# Side-chain swaps in a minibinder against a glutaredoxin family protein

The target is a glutaredoxin family protein.

Target sequence: MCKGMKQVEGEHRGDVKLYALSTCLWCRRTRRLLDTLGVAYRYVEVDLLDEEQQRRAIEHIKKYNPLGSFPTMVVNDAIPIMGYKEKKIKEVLGFVD

Starting binder sequence: NPAALARRPGARLVLFVQPGEGDEVYINVQVGREVLLAIRIEPRAPPAELERQLRRAARRLRRFLRRVRHRDARRVLARYEEVSEVLRRQYQ

Structure prediction before any mutation:
């Protein structure tokens, strides 16, 4: 588990972890979507971590997303969502159209 | 003033990858929140063209790393090579 993750309160729809960058527009849009949906999630801005934590975070992300790109969301330590994917996020978290 | 930021004691160079518009991929070299080098790749280009893009990107990155002479240069280049290999594999 990455040290430095921030918890956002909301409805529990699984273990939702978002790996982000502070400089990333698509990461901000992803967080805005999760906030709008009212979902509980944790996130970290990897570019703000110290060297060791950054390396660990990137290695962890690569297990799910070989490119290691941002944003990457991982649900229940099993389902990765790479990039800003509104429909996929809603589907995985159990929201209906 | 990118070289000056990179040369400060304690400054760490890190390579991050993020999407651009459409299918573009940006490979950014940063210190903290400051992007010092941004390289745009079109990975859905034909294989020969993608290879040319990746070779050109490597030359730009190496030139940048030689200019800034940072202790993280090897790590950054290694990360770029990993990213390059994934891009070749995913879009072939």
């Amino acid at each position: 588990m990455c040290k430095g993750m921030k918890q956002v309160e909301g409805e529990h729809r699984g273990d939702v972890k978002l790996y982000a960058l502070s400089t990333c527009l698509w990461c901000r849009r992803t967080r805005r979507l999760l906030d709008t949906l009212g979902v509980a999630y944790r996130y970290v801005e990897v570019d703000l971590l110290d060297e060791e934590q950054q390396r660990r975070a990137i290695e962890h992300i690569k297990k799910y997303n070989p490119l290691g790109s941002f944003p990457t969301m991982v649900v229940n330590d099993a389902i990765p969502i790479m990039g800003y994917k509104e429909k996929k996020i809603k589907e995985v978290l159990g929201f209906v159209d | 003033n990118p070289a000056a930021l990179a040369r400060r004691p304690g400054a760490r160079l890190v390579l991050f990858v993020q999407p651009g518009e459409g299918d573009e991929v940006y490979i950014n070299v940063q210190v903290g929140r400051e992007v010092l080098l941004a390289i745009r790749i079109e990975p859905r280009a034909p294989p020969a063209e993608l290879e040319r893009q990746l070779r050109r990107a490597a030359r730009r990155l190496r030139r940048f790393l030689r200019r800034v002479r940072h202790r993280d240069a090897r790590r950054v280049l290694a990360r770029y090579e990993e990213v390059s290999e994934v891009l070749r594999r995913q879009y072939q």

Every structure and every change in binding described here is a computational prediction, and none has been measured.

## Leu87Phe

The Leu87Phe variant is predicted to behave as a binder equivalent to the starting design. Leu87, on the binder's third helix, rests against Leu67 in a target loop, and phenylalanine does the same. Either side chain gives that leucine a hydrophobic partner, and the ring finds nothing extra. The starting design remains the current lead.

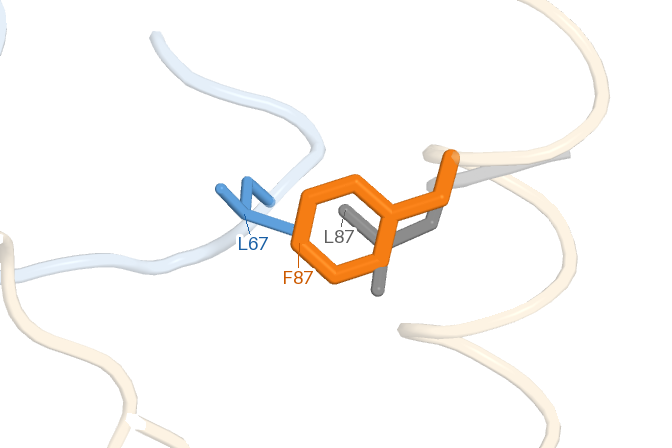
Leu87Phe beside target Leu67, with the old side chain in gray, the new one in orange and the target in blue. Only one of the repeated predictions is pictured each time, with dashes for its possible hydrogen bonds; the text counts only contacts that most of the models share.

## Val17Met

After Val17Met, the predicted affinity for the target is lower. Val17, on the binder's first strand, lies against target Leu67 and Ser69 and hydrogen-bonds to target Phe70, backbone to backbone. Methionine keeps all of this, while target Thr23 trades binder Arg33 for Val35 as a neighbor. These contacts don't explain the loss, though a beta-branched valine may hold the strand better than a flexible methionine. Valine stays.

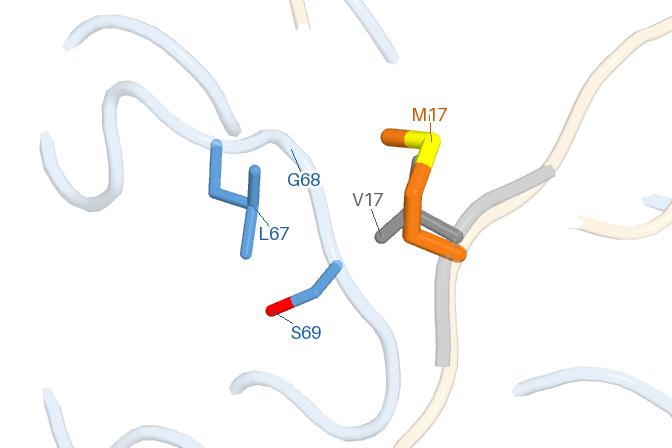
Val17Met with target Leu67, Gly68 and Ser69.

## Gln18Arg

If Gln18Arg is made, binding is expected to be poorer. Gln18, next along the binder's first strand, only grazes target Leu21, Cys24 and Phe70, whereas arginine settles against Cys24. Closer contact need not be favorable: a bulky, charged group may pay more to shed its water in this largely nonpolar spot than it recovers by packing. The swap is dropped.

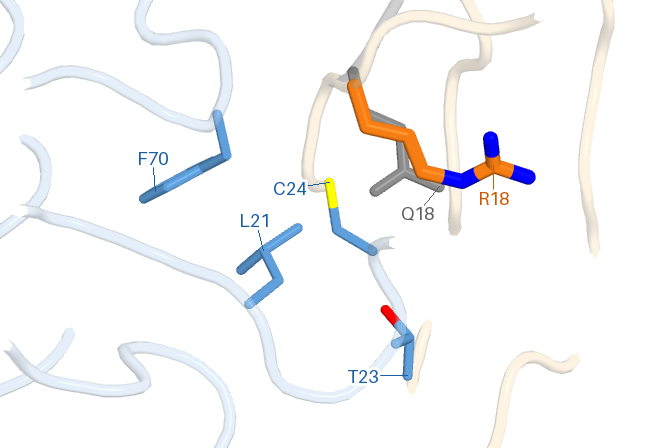
Gln18Arg among target Leu21, Thr23, Cys24 and Phe70.

## Val14Ala

With Val14Ala, the complex is predicted to form more readily. Valine and alanine alike only brush target Gln54 from this position on the binder's first strand, so the direct contact offers no explanation. Elsewhere, binder Gln30 gains a hydrogen bond to target Asp47, and binder Arg33 comes away from target Thr23. Perhaps the smaller side chain lets the binder seat itself a little differently. This variant becomes the current lead.

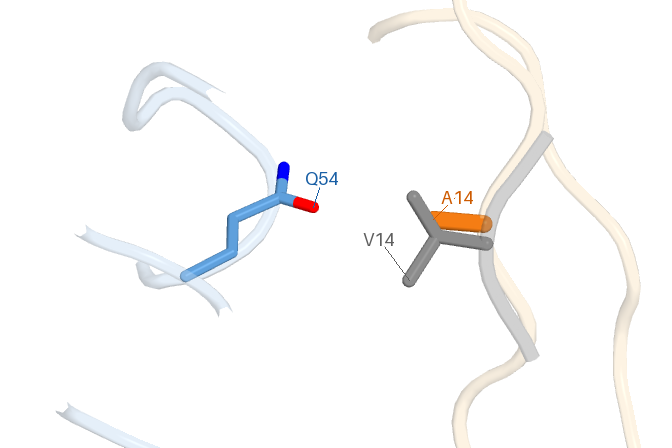
Val14Ala near target Gln54.

## Pro19Val/Asn28Arg

Pro19Val/Asn28Arg is flagged for a large predicted gain in affinity. On the binder's first strand, Pro19 leans on target Trp26, whereas Val19 makes a main-chain hydrogen bond with target Phe70. On the second strand, Asn28 has no lasting partner, but Arg28 hydrogen-bonds to target Thr23. Packing spreads too: binder Phe16 reaches target Gln54, binder Gln18 meets target Trp26, and binder Glu21 meets target Tyr84. Binder Arg12 stops packing against target Glu51 but keeps its salt bridge.

Proline has no amide hydrogen to donate, so replacing it plausibly extends the backbone pairing with the target. The swaps arrive together, however, and neither can take the credit alone. Both join Val14Ala in the current lead.

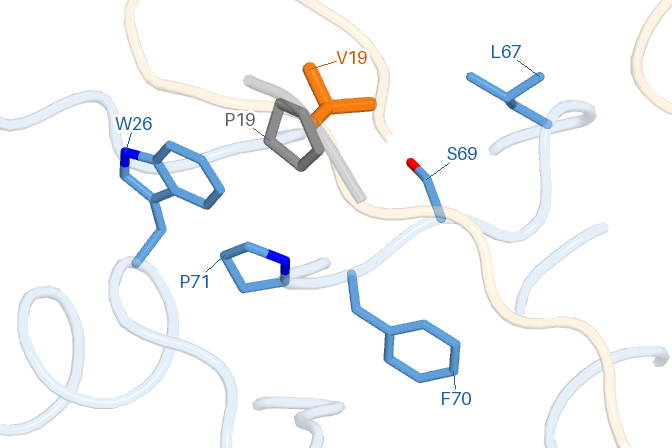
Pro19Val with target Trp26, Leu67, Ser69, Phe70 and Pro71.

## Val19Trp

Between the current lead and the Val19Trp variant, neither is predicted to be the better binder. Tryptophan preserves the backbone bond to target Phe70 and adds contact with target Leu67. Meanwhile, packing is lost between binder Gln18 and target Trp26, and between binder Glu82 and target Lys62. These changes may cancel, or the backbone may simply matter more here than the side chain. Val19 is retained.

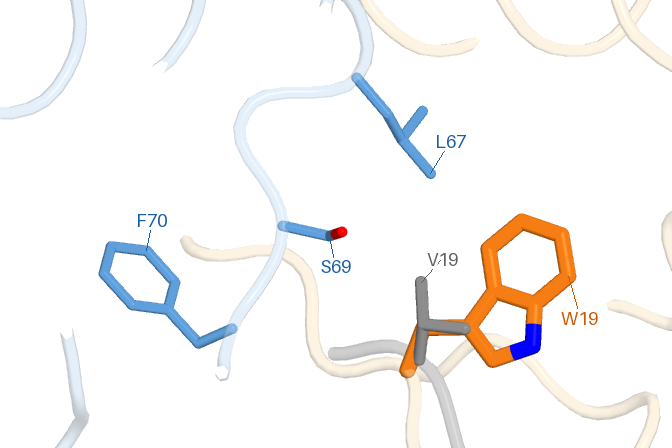
Val19Trp beside target Leu67, Ser69 and Phe70.

## Arg40Lys/Leu77Arg

As modelled, Arg40Lys/Leu77Arg binds much like the current lead. Binder position 40 is on the third strand and position 77 on the third helix, and neither engages the target consistently before or after. The hydrogen bond from binder Arg28 to target Thr23 disappears without evident cost, which suggests that it contributes little. Neither swap is kept.

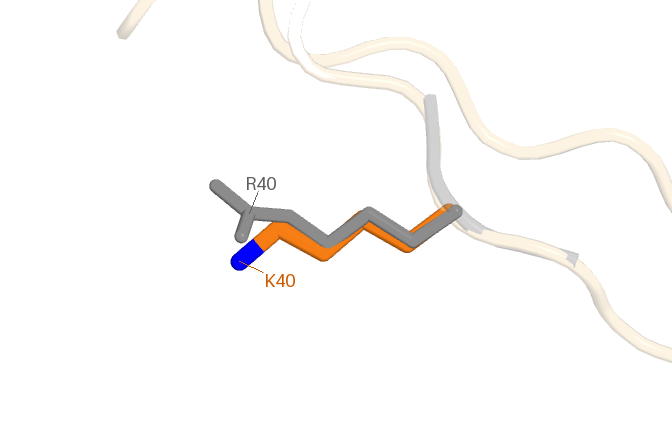
Arg40Lys, with no target residue near enough to draw.

## Arg75Tyr

After Arg75Tyr, the computed affinity is about the same. Arg75, on the binder's third helix, forms a salt bridge with target Glu51; tyrosine gives that up and lies against target Arg55. Binder Arg79 also loses its hydrogen bonds to the backbone of target Leu67 and Gly68. The new packing may compensate, or these polar links may be worth little in competition with water. The current lead stands.

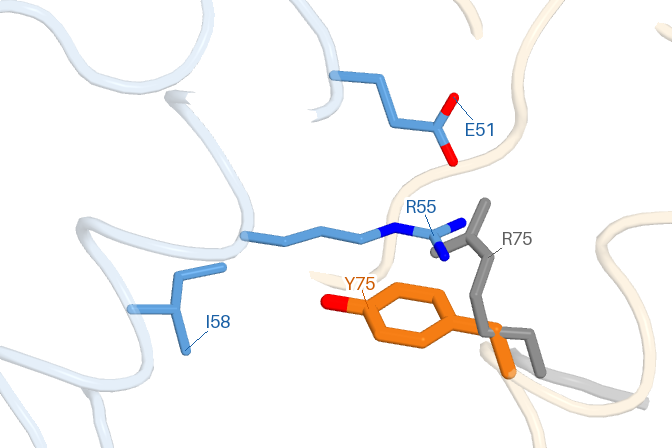
Arg75Tyr with target Glu51, Arg55 and Ile58.

## Phe16Pro/Leu87Val

If Phe16Pro/Leu87Val is made, binding is predicted to be far poorer. Phe16, on the binder's first strand, nestles among target Leu21, Asp47, Gln54, Ile58 and Phe70, while proline manages only a glancing touch on Leu21. On the third helix, the shorter Val87 scarcely reaches target Leu67. Binder Gln18 and Glu82 also lose their packing against target Trp26 and Lys62, respectively.

Binder Leu13 picks up contact with target Asp47 and Gln54, including a backbone hydrogen bond to the latter, and binder Asp72 moves clear of the like-charged target Glu51, but these changes don't make up the loss. Proline probably leaves the ring's hydrophobic site empty and may distort the strand, although this pair cannot apportion the damage. Both swaps are discarded.

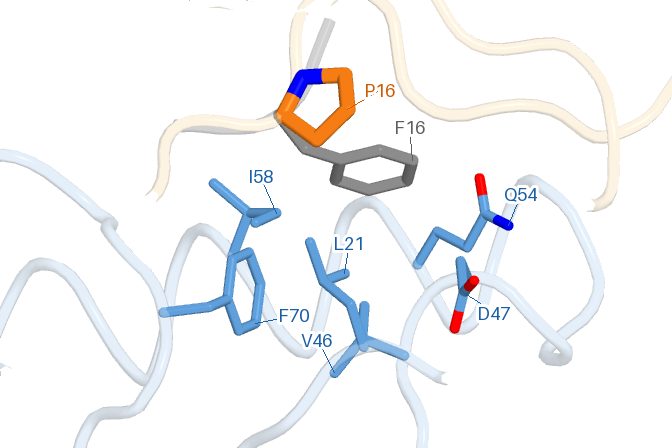
Phe16Pro among target Leu21, Val46, Asp47, Gln54, Ile58 and Phe70.

## Arg60Glu

With Arg60Glu, the complex is expected to form about as readily. Neither residue at this site on the binder's second helix holds a contact with the target, which probably explains why reversing the charge is tolerated. Binder Glu82 loses its packing against target Lys62 with no apparent penalty. The swap is not carried forward.

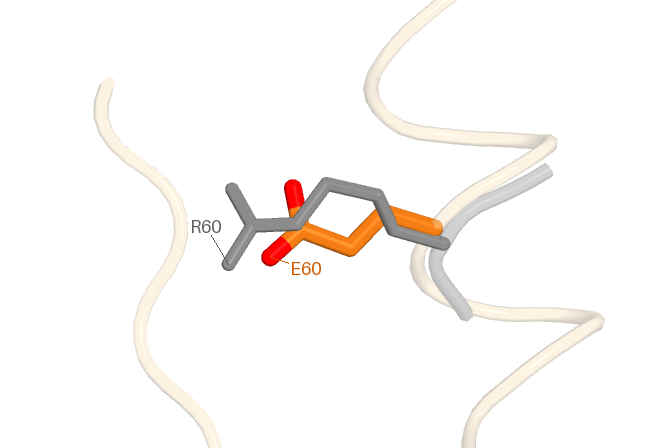
Arg60Glu, with no target residue close enough to appear.

## Val86Lys

Val86Lys is flagged as making little predicted difference to affinity. Val86, on the binder's third helix, covers target Pro66 and Leu67. Lysine keeps only Pro66, and binder Glu82 again stops packing against target Lys62. Lysine's methylene groups can plausibly stand in for part of the valine while its charged tip stays in water. The current lead keeps Val86.

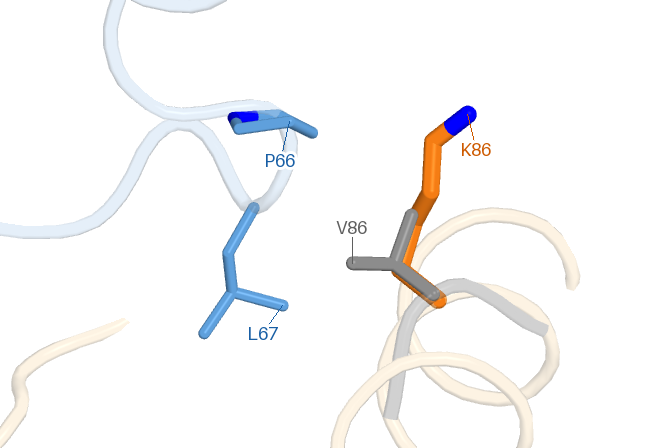
Val86Lys beside target Pro66 and Leu67.

## Gln18Gly/Arg28Asp

Of the current lead and the Gln18Gly/Arg28Asp variant, neither comes out ahead in predicted binding. Binder Gln18 sits against target Cys24 and Trp26, whereas glycine merely skims target Phe70. Binder Asp28 finds no replacement for arginine's hydrogen bond to target Thr23. Around them, binder Val19 gains contact with target Gly83 and binder Val35 with target Thr23, while binder Phe16 loses target Phe70.

Both original side chains look dispensable, unless the changes offset each other. The earlier Gln18Arg penalty therefore seems to come more from adding arginine than from losing glutamine. The pair is set aside.

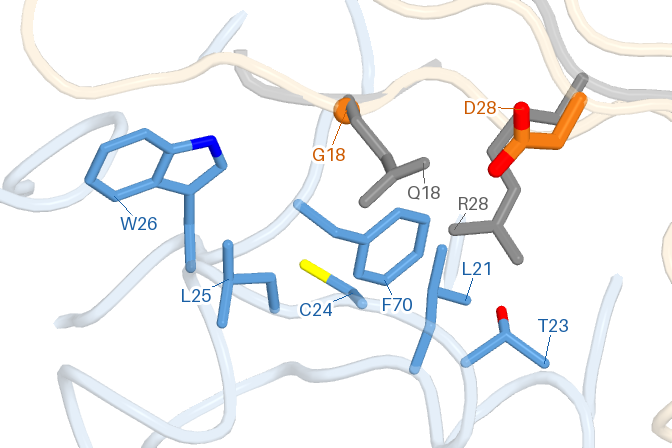
Gln18Gly/Arg28Asp with target Leu21, Thr23, Cys24, Leu25, Trp26 and Phe70.

## Glu24Leu/Arg28Tyr

The Glu24Leu/Arg28Tyr variant is predicted to bind on a par with the current lead. On the binder's second strand, Glu24 brushes target Trp26 and Arg28 bonds to target Thr23, but neither replacement finds a stable partner. Binder Arg33 gains a hydrogen bond to target Ser22, while binder Phe16, Gln18 and Glu21 come off target Phe70, Trp26 and Tyr84, respectively. The contacts don't make clear why those losses cost so little. The current lead is unchanged.

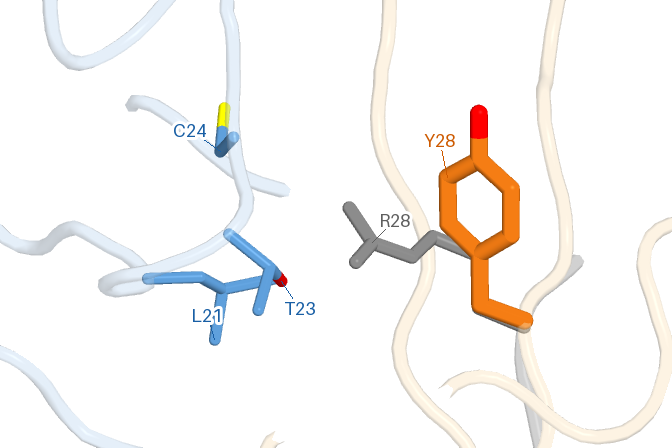
Arg28Tyr near target Leu21, Thr23 and Cys24.

## Val19Ile/Arg79Ala

After Val19Ile/Arg79Ala, the modelled affinity is essentially unchanged. Binder Ile19 retains the main-chain bond to target Phe70 and adds contact with target Ser69. On the third helix, Arg79 hydrogen-bonds to the backbone of target Leu67 and Gly68 but also sits near the positive charge of target Lys62. Alanine removes both the bonds and the likely repulsion, which may be an even trade. Binder Glu82 also loses its packing against that lysine. Neither swap is adopted.

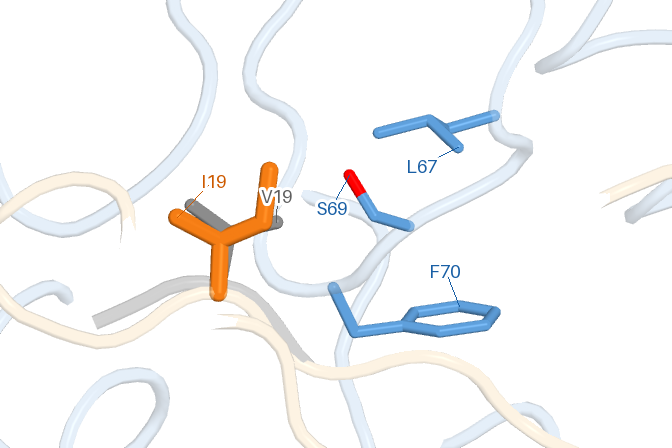
Val19Ile with target Leu67, Ser69 and Phe70.

## Val19Ile

If Val19Ile is made alone, binding is expected to be comparable. The larger side chain reaches target Ser69 and Gly83, and the backbone bond to target Phe70 persists. Valine, tryptophan and isoleucine all fare alike at binder position 19, which points to their shared backbone bond as the useful feature. The result also implies that Arg79Ala is roughly neutral in the preceding pair. Valine stays.

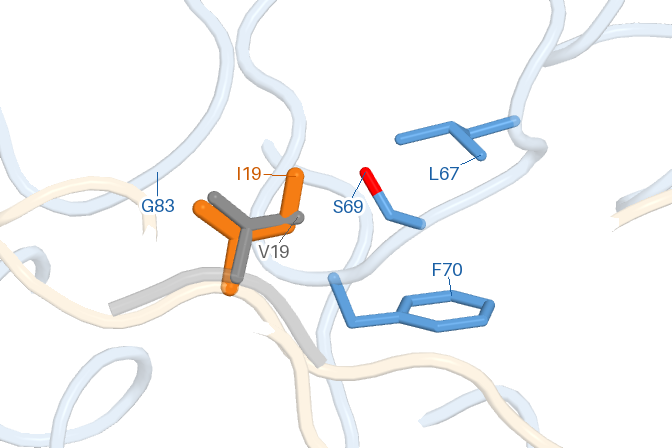
Val19Ile with target Leu67, Ser69, Phe70 and Gly83.

## Arg12Tyr

Between the current lead and the Arg12Tyr variant, predicted binding favors neither. Arg12, in a binder loop, forms a salt bridge with target Glu51, whereas tyrosine lies against Glu51 and Gln54 on that target helix. Packing apparently substitutes for charge pairing here, much as it may at binder position 75. The swap is not kept.

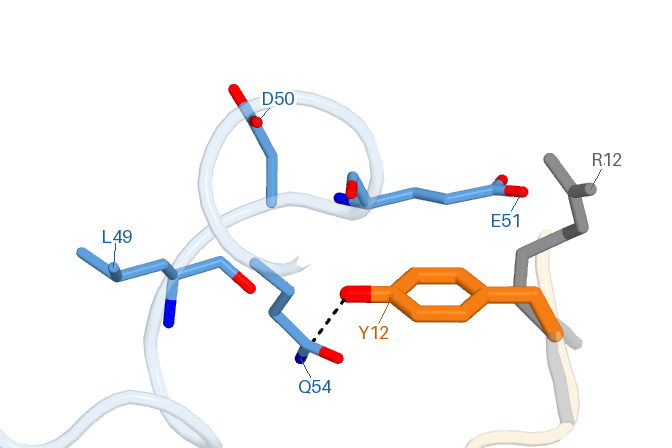
Arg12Tyr beside target Leu49, Asp50, Glu51 and Gln54.

## Leu87Met

Leu87Met is computed to give a binder equivalent to the current lead. Binder Leu87 sits against target Leu67, while methionine hardly reaches it, so close packing from this end of the third helix appears optional. That makes Phe16Pro the likelier source of the Phe16Pro/Leu87Val loss, although neither of those swaps is tested alone. Leucine is retained.

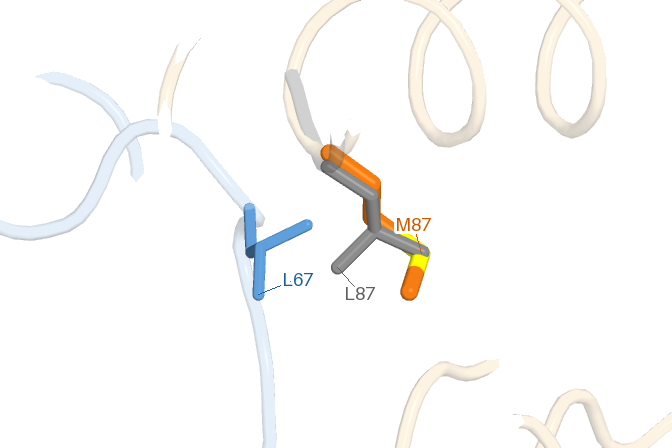
Leu87Met near target Leu67.

## The final design: Val14Ala/Pro19Val/Asn28Arg

The best design overall carries Val14Ala/Pro19Val/Asn28Arg. It is predicted to bind far better than the starting design, and its interface is modelled with confidence.

Final binder sequence: NPAALARRPGARLALFVQVGEGDEVYIRVQVGREVLLAIRIEPRAPPAELERQLRRAARRLRRFLRRVRHRDARRVLARYEEVSEVLRRQYQ

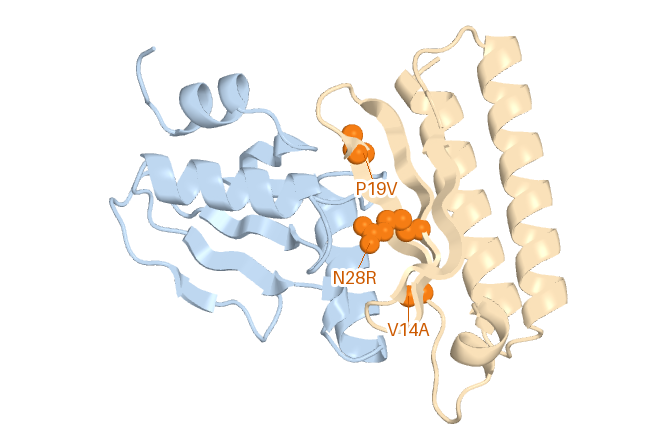
The whole final complex, with the target in pale blue, the binder in pale orange and the side chains changed by Val14Ala/Pro19Val/Asn28Arg as orange spheres.

## What this target wants from a binder

The predictions favor an interface built on the binder's first strand. Binder Val17 and Val19 pair with the backbone of target Phe70, while binder Phe16 sets a large hydrophobic ring against target Leu21, Ile58 and their neighbors. Along this strand, alanine is preferred to valine at position 14 and valine to methionine at 17. Position 19 accepts valine, isoleucine or tryptophan, all of which offer a backbone amide hydrogen.

The binder's third helix is more forgiving. Its Val86 and Leu87 cover the target's Pro66 and Leu67 patch, but lysine serves at 86, and phenylalanine or methionine at 87. Binder Arg12 and Arg75 pair with target Glu51, and either can become tyrosine; the hydrogen bond from binder Arg28 also looks dispensable. The final model includes salt bridges from binder Asp23 and Glu82 to target Lys85 and Lys62, respectively, and sets binder Tyr26 against target Trp26, though no swap tests these directly.

The predictions argue against methionine at binder position 17, arginine at 18 and, most strongly, proline at 16 combined with valine at 87. They favor keeping the aromatic ring at 16 and leaving the strand's backbone free to pair with the target.